The target is a putative quinol monooxygenase from an unclassified Flavobacterium, with this sequence: MEKSAINTTKTLLASFSAKDEKSSIELKNALNYLADLSKNEEGIIRYEVFRSDNNQLEYFVLETWSGEWALEKHLTQSHVLEFVQHCKLMLAAPFTIMPLSMPFKADWINPLLTHGIGLN

The starting design is an 80-residue minibinder: MRVKVRIHNVEFLGGNTVEAIAHVRRKSDGNIFFLWVERKNGRLTVVYAPENTPEERKDIPALAREKLAEAVREKKAALQ

Backbone model:
Amino acid sequence: MEKSAINTTKTLLASFSAKDEKSSIELKNALNYLADLSKNEEGIIRYEVFRSDNNQLEYFVLETWSGEWALEKHLTQSHVLEFVQHCKLMLAAPFTIMPLSMPFKADWINPLLTHGIGLN
Amino acid sequence: MRVKVRIHNVEFLGGNTVEAIAHVRRKSDGNIFFLWVERKNGRLTVVYAPENTPEERKDIPALAREKLAEAVREKKAALQ
């Protein structure tokens, strides 16, 4: 890994499969609410919600946290635990989380993806 | 063991049934899973994510049973 700040960030892709169309609508609303609250958490860097164009039942959240501490704190917040409980009613199976890393050296990292340093 | 387990969202259902969420972290790569667990009449059932390896599936029930028992005791104490 590169500098200590880059080495400590945590990027995740969460994947959600709704049971049916009614549950998909509920999931969309639940994810919107979750995202609104999560964007206010200490250590948040990125929290973006997506829905598959190919399958209206599939949702994804791309999230980046400043460190393991922020992610651990996030995963125990009441709004997260309430969402996780709600997921049992909406999803066909437990959602999954995939940890991600940048495969490139920092010296040419896309400025838009990491430019939070310069875009203020 | 190959995973770390915490229990969240303990719910008491009728018929000696407890449901909860298992927050599981895989030690090899740090991957995280929120799995559905149920204990009914002493029998534990886990709904796994597809990415869970056979070895993890052997480890998870014992850890989840232990952590669920702890979480149940804590929740019952808090209801006093």
């Amino acid at each position: 890994m590169e500098k200590s700040a880059i080495n400590t960030t945590k990027t995740l892709l969460a994947s959600f499969s709704a049971k049916d169309e009614k549950s998909s609508i509920e999931l969309k609303n639940a994810l919107n609410y979750l995202a609104d609250l999560s964007k206010n958490e200490e250590g948040i860097i990125r929290y973006e919600v997506f829905r598959s164009d190919n399958n209206q039942l599939e949702y994804f959240v791309l999230e980046t946290w400043s460190g393991e501490w922020a992610l651990e704190k996030h995963l125990t917040q009441s709004h997260v635990l309430e969402f996780v409980q709600h997921c049992k009613l909406m999803l066909a199976a437990p959602f999954t989380i995939m940890p991600l890393s940048m495969p490139f050296k920092a010296d040419w990292i896309n400025p838009l993806l990491t430019h939070g340093i310069g875009l203020n | 063991m190959r995973v770390k387990v915490r229990i969240h969202n303990v719910e008491f259902l009728g018929g000696n049934t407890v449901e909860a969420i298992a927050h599981v972290r895989r030690k090899s790569d740090g991957n995280i899973f929120f799995l559905w667990v149920e204990r009914k009449n002493g029998r534990l059932t886990v709904v796994y994510a597809p990415e869970n390896t056979p070895e993890e599936r052997k480890d998870i029930p014992a850890l989840a049973r232990e952590k669920l028992a702890e979480a149940v005791r804590e929740k019952k104490a808090a209801l006093q």

All structures and binding outcomes here are computational predictions, and none has been measured.

Would ordering E56D, which shortens a glutamate on the binder's helix that has no lasting contact with the target, give me a better binder than I have now? No, it is predicted to be a worse one. D56 also stays clear of the target, although binder Y48 now meets target A93. The contacts don't explain the drop, and the starting design remains the parent sequence, the one that further edits build on.

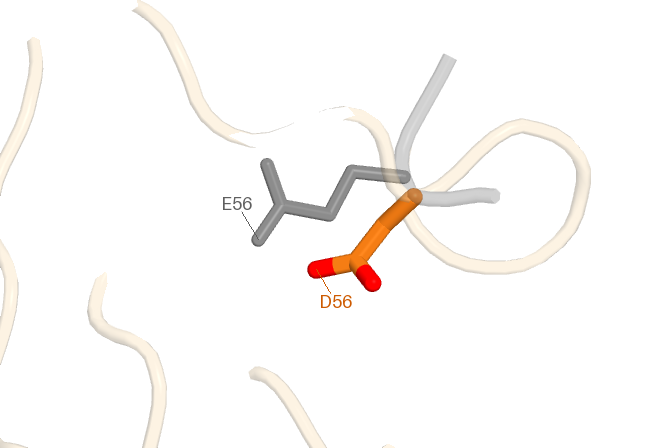
E56D, with the old side chain in gray and the new one in orange; target residues appear in blue in these close-ups, but none is near enough here. Here and below, any dashes link polar atoms that lie close in one sampled model; some don't hold up in repeat predictions, and the text doesn't count them.

What does K58A/K67R/K76R, replacing three lysines on the binder's helix that don't engage the target, do to complex formation? Complex formation is predicted to be favoured. The new residues don't engage it either, but binder I32 gains a backbone-to-backbone hydrogen bond with target I97, the kind that pairs strands. Binder H23 also bonds to target E72 and binder I21 reaches target L81, while binder F34 leaves target I97. The benefit is presumably indirect and can't be assigned to any one edit. All three go into the parent sequence.

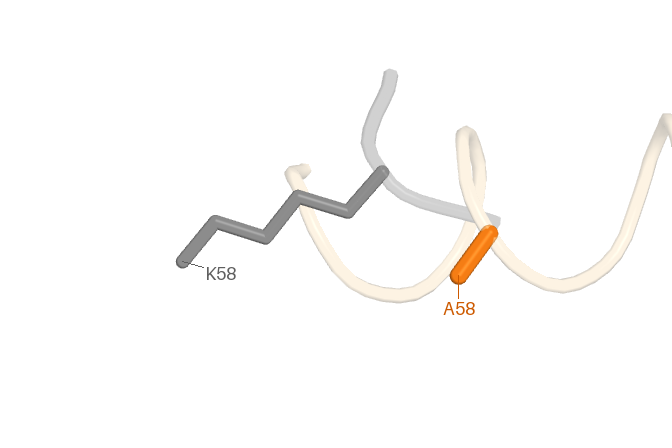
K58A, with no target residue close enough to draw.

Would H23F, in the binder's third strand where the histidine hydrogen-bonds to target E72 and rests on L75, make it bind any differently from the parent sequence? Yes, more weakly, according to the prediction. The phenylalanine keeps target L75 but cannot make the hydrogen bond, and nearby binder R25 loses its salt bridge to target E72. That acidic spot seems to prefer a polar neighbour, and H23 stays.

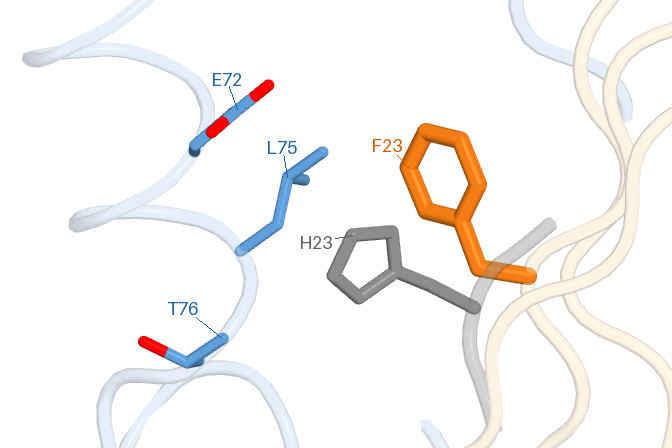
H23F beside target E72, L75 and T76.

Would I get a better binder from F33W, on the fourth strand, where the phenylalanine only grazes target F95? Yes, the prediction is a far better binder. The tryptophan lies against target T96 and hydrogen-bonds to it. Elsewhere, binder E19 regains a salt bridge with target K88, binder N9 bonds to the backbone of target L81, and binder F34 returns to target I97. Tryptophan offers a broader ring and an NH donor, which probably suit a partly polar threonine. F33W joins the parent sequence.

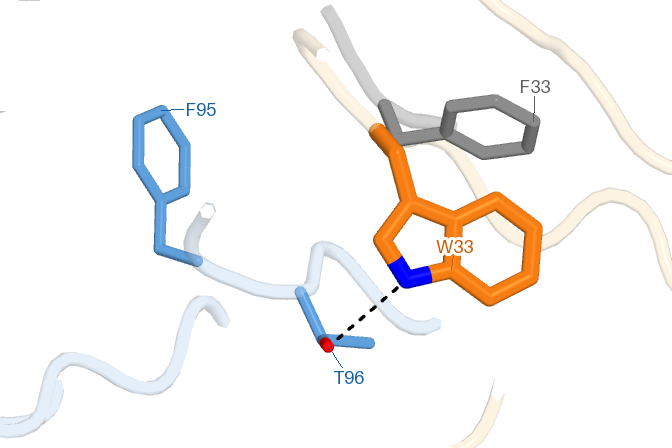
F33W with target F95 and T96.

How does E56D affect complex formation in this new background, with the binder's glutamate still away from the interface? Complex formation is predicted to be disfavoured. The aspartate again finds no partner. Binder K4 gains a salt bridge to target E72, but the grip on the target's strand loosens: binder I32 loses its backbone bond to target I97, and binder W33 comes off target T96. Aspartate generally suits helices less well than glutamate, which might account for both E56D results. The edit is dropped.

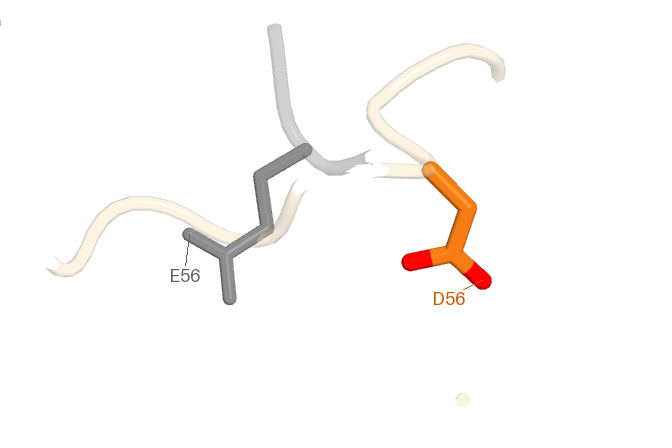
E56D, again with no target residue within drawing range.

Would F34W change binding, given that this fourth-strand phenylalanine nestles among target L75, V84, F95 and I97? Yes, the design is expected to bind more weakly. The tryptophan trades target I97 for L81, and its binder neighbours I32 and W33 lose their hydrogen bonds to the target's strand. The larger ring may not fit this hydrophobic pocket without displacing the strand that carries it, so the parent sequence keeps F34.

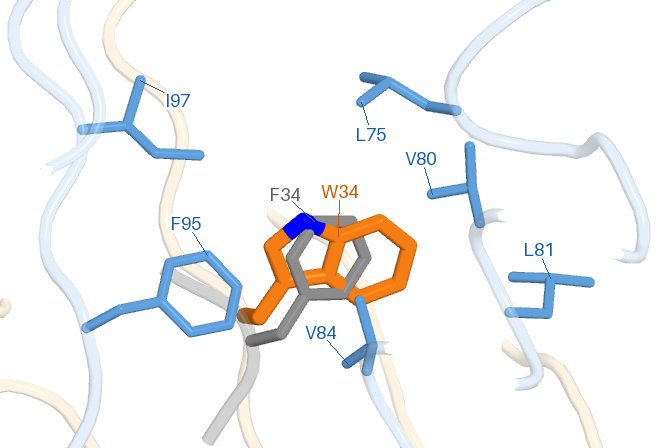
F34W among target L75, V80, L81, V84, F95 and I97.

Is E19H, which replaces the third-strand glutamate salt-bridged to target K88, worth ordering over the parent sequence? No, it is modelled as a far worse binder. The histidine makes no stable contact, and the hydrogen bonds from binder I32 and W33 disappear too. A mostly neutral histidine is probably a poor substitute for a negative charge opposite lysine. E19 stays.

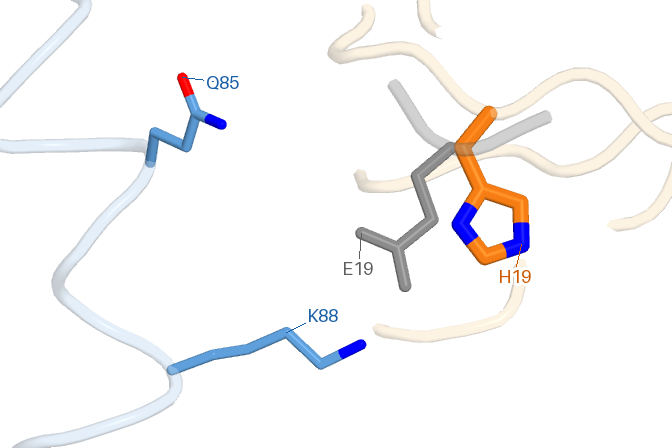
E19H near target Q85 and K88.

What happens to complex formation with I32V/V47I/E51F, where binder I32 pairs with target I97, binder V47 on the fifth strand touches target P94, and binder E51 in a loop hydrogen-bonds to target T96? It is predicted to be strongly disfavoured. The binder can't be placed reliably on the target, so there are no new contacts to read. All three edits face the same stretch of target, but none can be singled out, and none is kept.

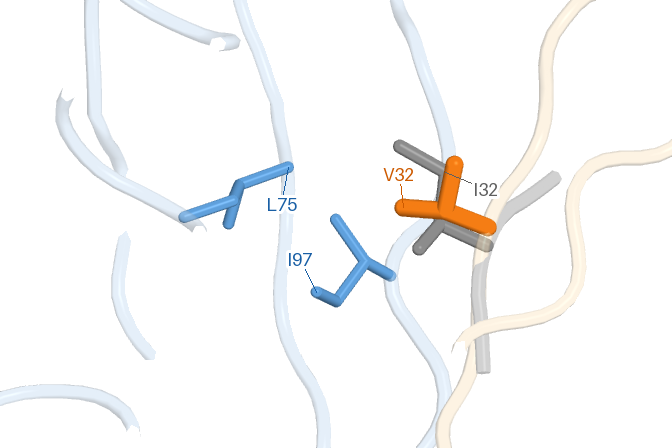
I32V, laid onto the earlier design's pose, with target L75 and I97.

Would the binder behave any differently with K4E, which reverses the charge of a first-strand lysine that has no regular partner on the target? Yes, its predicted binding is much weaker. The new glutamate sits close to target E72, and binder I32 and W33 lose their hydrogen bonds. Repulsion between the two acids is the likely cause, a reminder that a residue can matter through its charge without touching anything. K4 is retained.

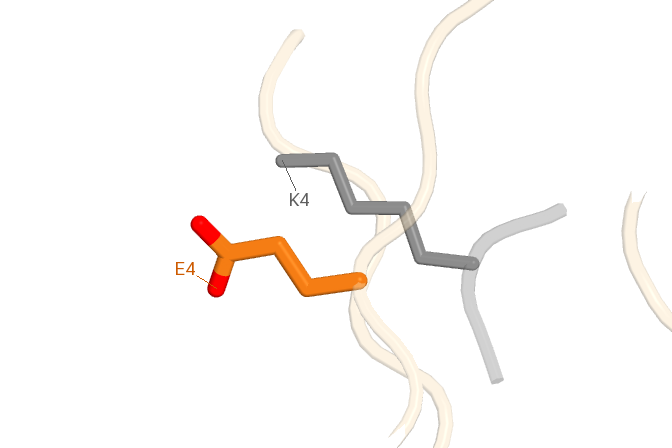
K4E, with no target residue near enough to show.

Would ordering I21L, which reshapes a third-strand side chain resting on target V84, improve my binder? No, the computed result is a worse binder. Leucine still touches target V84, and binder W36 now does too, but the hydrogen bonds of binder I32 and W33 are gone. Isoleucine's beta-branched shape favours strands and may hold this surface in a better position. The parent sequence is unchanged.

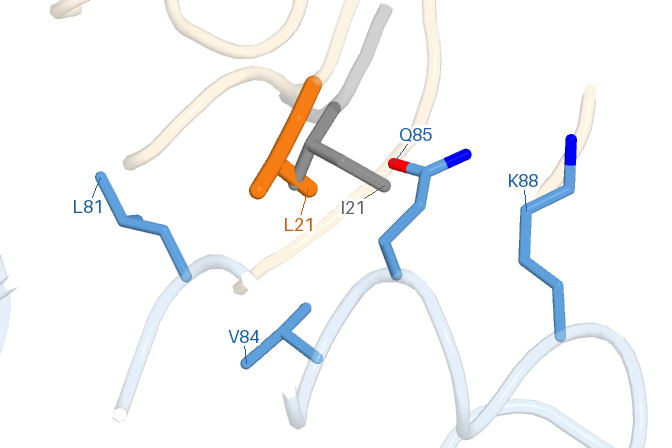
I21L with target L81, V84, Q85 and K88.

How does the complex fare with E51P, at the binder's loop glutamate that touches and hydrogen-bonds to target T96? Its formation is predicted to be heavily disfavoured. Proline still leans on target T96, but without the hydrogen bond, and binder I32 and W33 lose theirs as well. With no polar side chain and a constrained backbone, proline plausibly both removes a bond and distorts the loop. The edit is set aside.

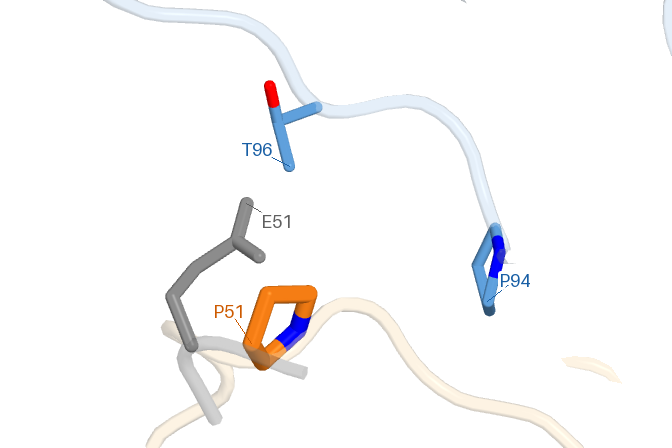
E51P next to target P94 and T96.

Would R6L/E11K/W33F alter binding, when binder R6 on the first strand forms a salt bridge with target E72, binder E11 on the second skims target Q85, and binder W33 bonds to target T96? Yes, binding is modelled as far weaker. Neither L6 nor F33 holds on to the target, K11 remains marginal, and binder E19 loses its salt bridge with target K88. Undoing the helpful F33W probably contributes, though this design can't separate the three edits. None carries forward.

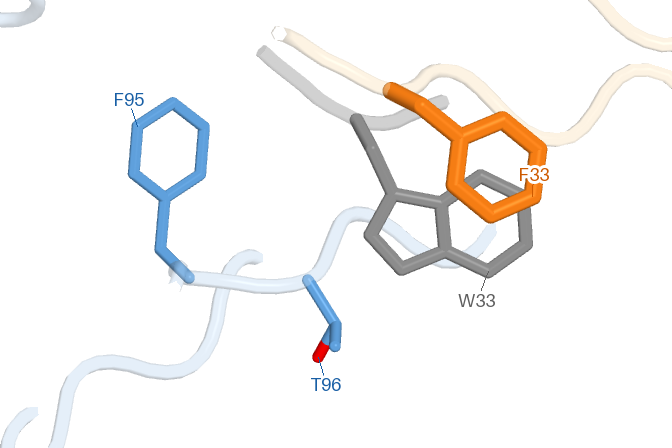
W33F with target F95 and T96.

Would I do better with R6K/H8R/E11Q, which changes the same arginine paired with target E72, the first-strand histidine against target L81, and the glutamate at the edge of target Q85? No, a far worse binder is predicted. Binder R8 still meets target L81 and binder Q11 still brushes target Q85, but K6 fails to keep the salt bridge despite its positive charge. Arginine's reach may matter at position 6, although the other edits could share the blame. The parent sequence stands.

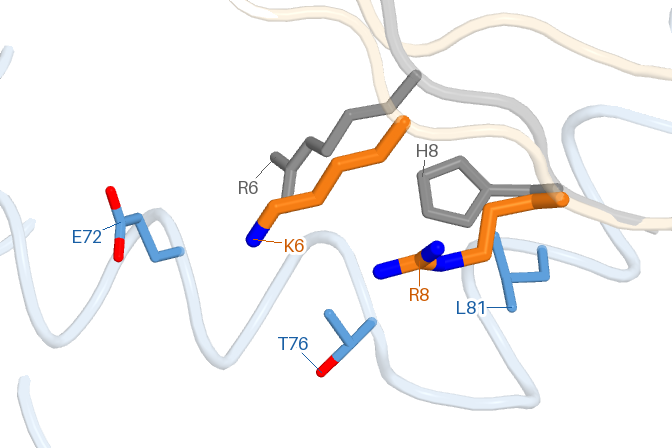
H8R and R6K with target E72, T76 and L81.

What is the effect on complex formation of A49W, at a binder loop alanine that sits against target P94? Complex formation is predicted to be sharply disfavoured. The tryptophan finds no settled contact, binder Y48 takes up target P94, and binder I32 and W33 lose their hydrogen bonds. There is probably too little room here for a large ring, and A49 stays.

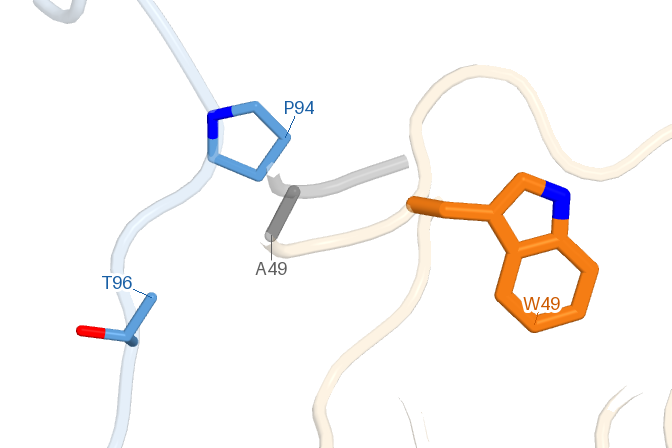
A49W near target P94 and T96.

Would F34L/L35I/V47E bind any differently from the parent sequence, in which binder F34 fills the hydrophobic pocket and binder L35 and V47 both touch target P94? Yes, it is expected to bind far more weakly. No trustworthy arrangement of the complex emerges. Shrinking the pocket residue and putting a charge against proline could each be costly, but their effects can't be told apart. All three edits are discarded.

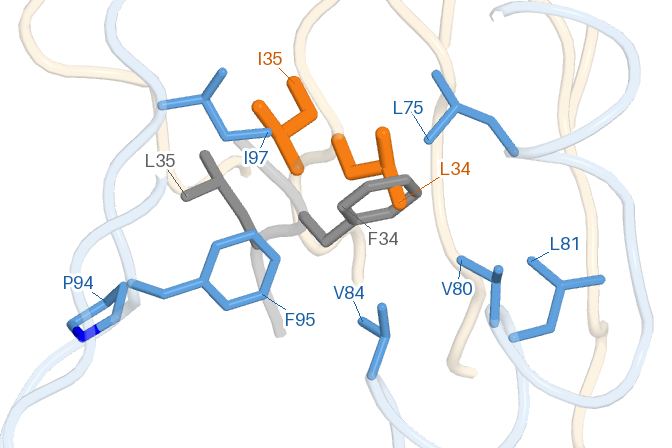
F34L and L35I with target L75, V80, L81, V84, P94, F95 and I97.

Would ordering P61A, which replaces a proline in the binder's helix that lies off the interface, give me a better binder? Yes, a better one is predicted. The alanine doesn't engage the target either, but binder F34 now reaches target L81 and binder W36 hydrogen-bonds to the backbone of target V84, while leaving target L91. Binder N9 swaps its hydrogen bond to target L81 for simple packing. Alanine suits a helix much better than proline, so it may steady the fold behind the binding face. P61A enters the parent sequence.

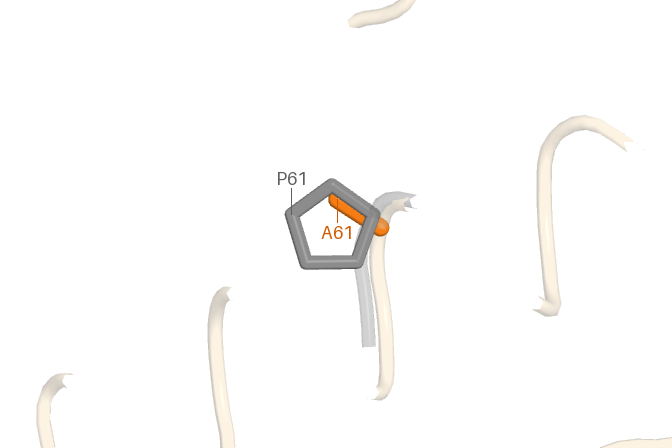
P61A, with no target residue close enough to appear.

How does complex formation respond to E19W, another replacement for the binder glutamate paired with target K88? It is predicted to be disfavoured. The tryptophan settles against target Q85, and the salt bridge is gone with no other contacts changing. Together with E19H, this suggests that the charge pair is worth more than a ring at this position. The glutamate is kept.

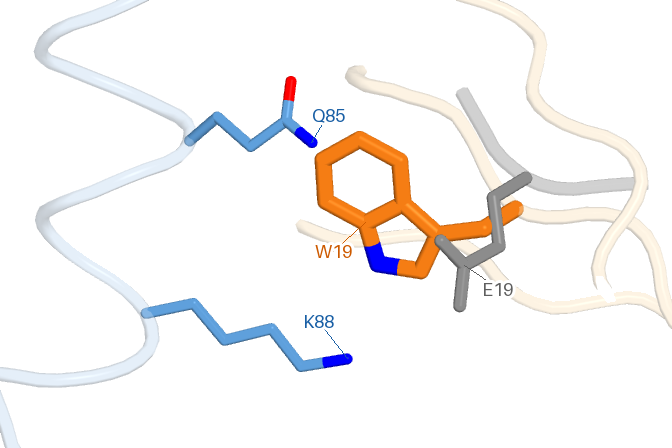
E19W with target Q85 and K88.

Would N9T, at the binder's loop asparagine lying against target L81, make any difference to binding? No, essentially none is predicted. Threonine only brushes target L81 and Q85, while binder I21 picks up target Q85 and binder N31 lets go of target M98. The position appears to tolerate another small polar residue, but with nothing gained, N9 stays.

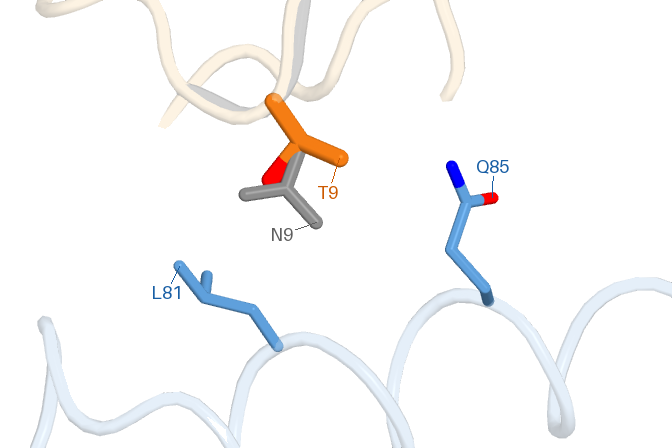
N9T beside target L81 and Q85.

The best design overall carries F33W/K58A/P61A/K67R/K76R. It has a confidently modelled interface and is predicted to bind far better than the starting design. Its sequence is: MRVKVRIHNVEFLGGNTVEAIAHVRRKSDGNIWFLWVERKNGRLTVVYAPENTPEERADIAALARERLAEAVREKRAALQ

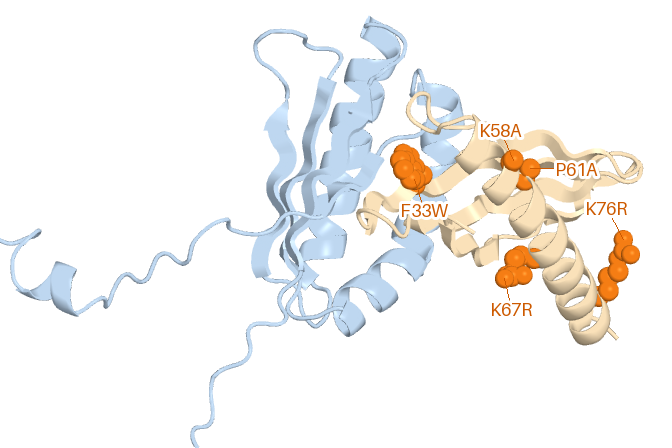
The whole final complex, with the target in pale blue, the binder in pale orange and the side chains that differ from the start as orange spheres.

For this target, the predictions favour a binder that lays a strand alongside target T96 and I97. Binder I32 supplies the backbone pairing, and tryptophan at binder position 33, the clearest gain from a single edit, adds packing and a hydrogen bond. Many of the poorer designs lose both, even when the edit lies elsewhere. Next door, phenylalanine at binder position 34 suits the pocket of target L75, L81, V84, F95 and I97 better than tryptophan does. Binder I21 covers target V84, and binder L35, W36 and V47 provide a hydrophobic surface around target P94.

Around that core, the predictions favour complementary polar residues: binder E19 opposite target K88, binder R6 and R25 facing the acidic patch of target E68 and E72, histidine at binder position 23, and binder E51 bonding to target T96. Away from the interface, they prefer alanine to proline at binder position 61 and glutamate to aspartate at 56. The binder changes they argue against are an acid at position 4, a ring in place of the charge at 19, leucine at 21, extra bulk at 34 or 49, and proline at 51.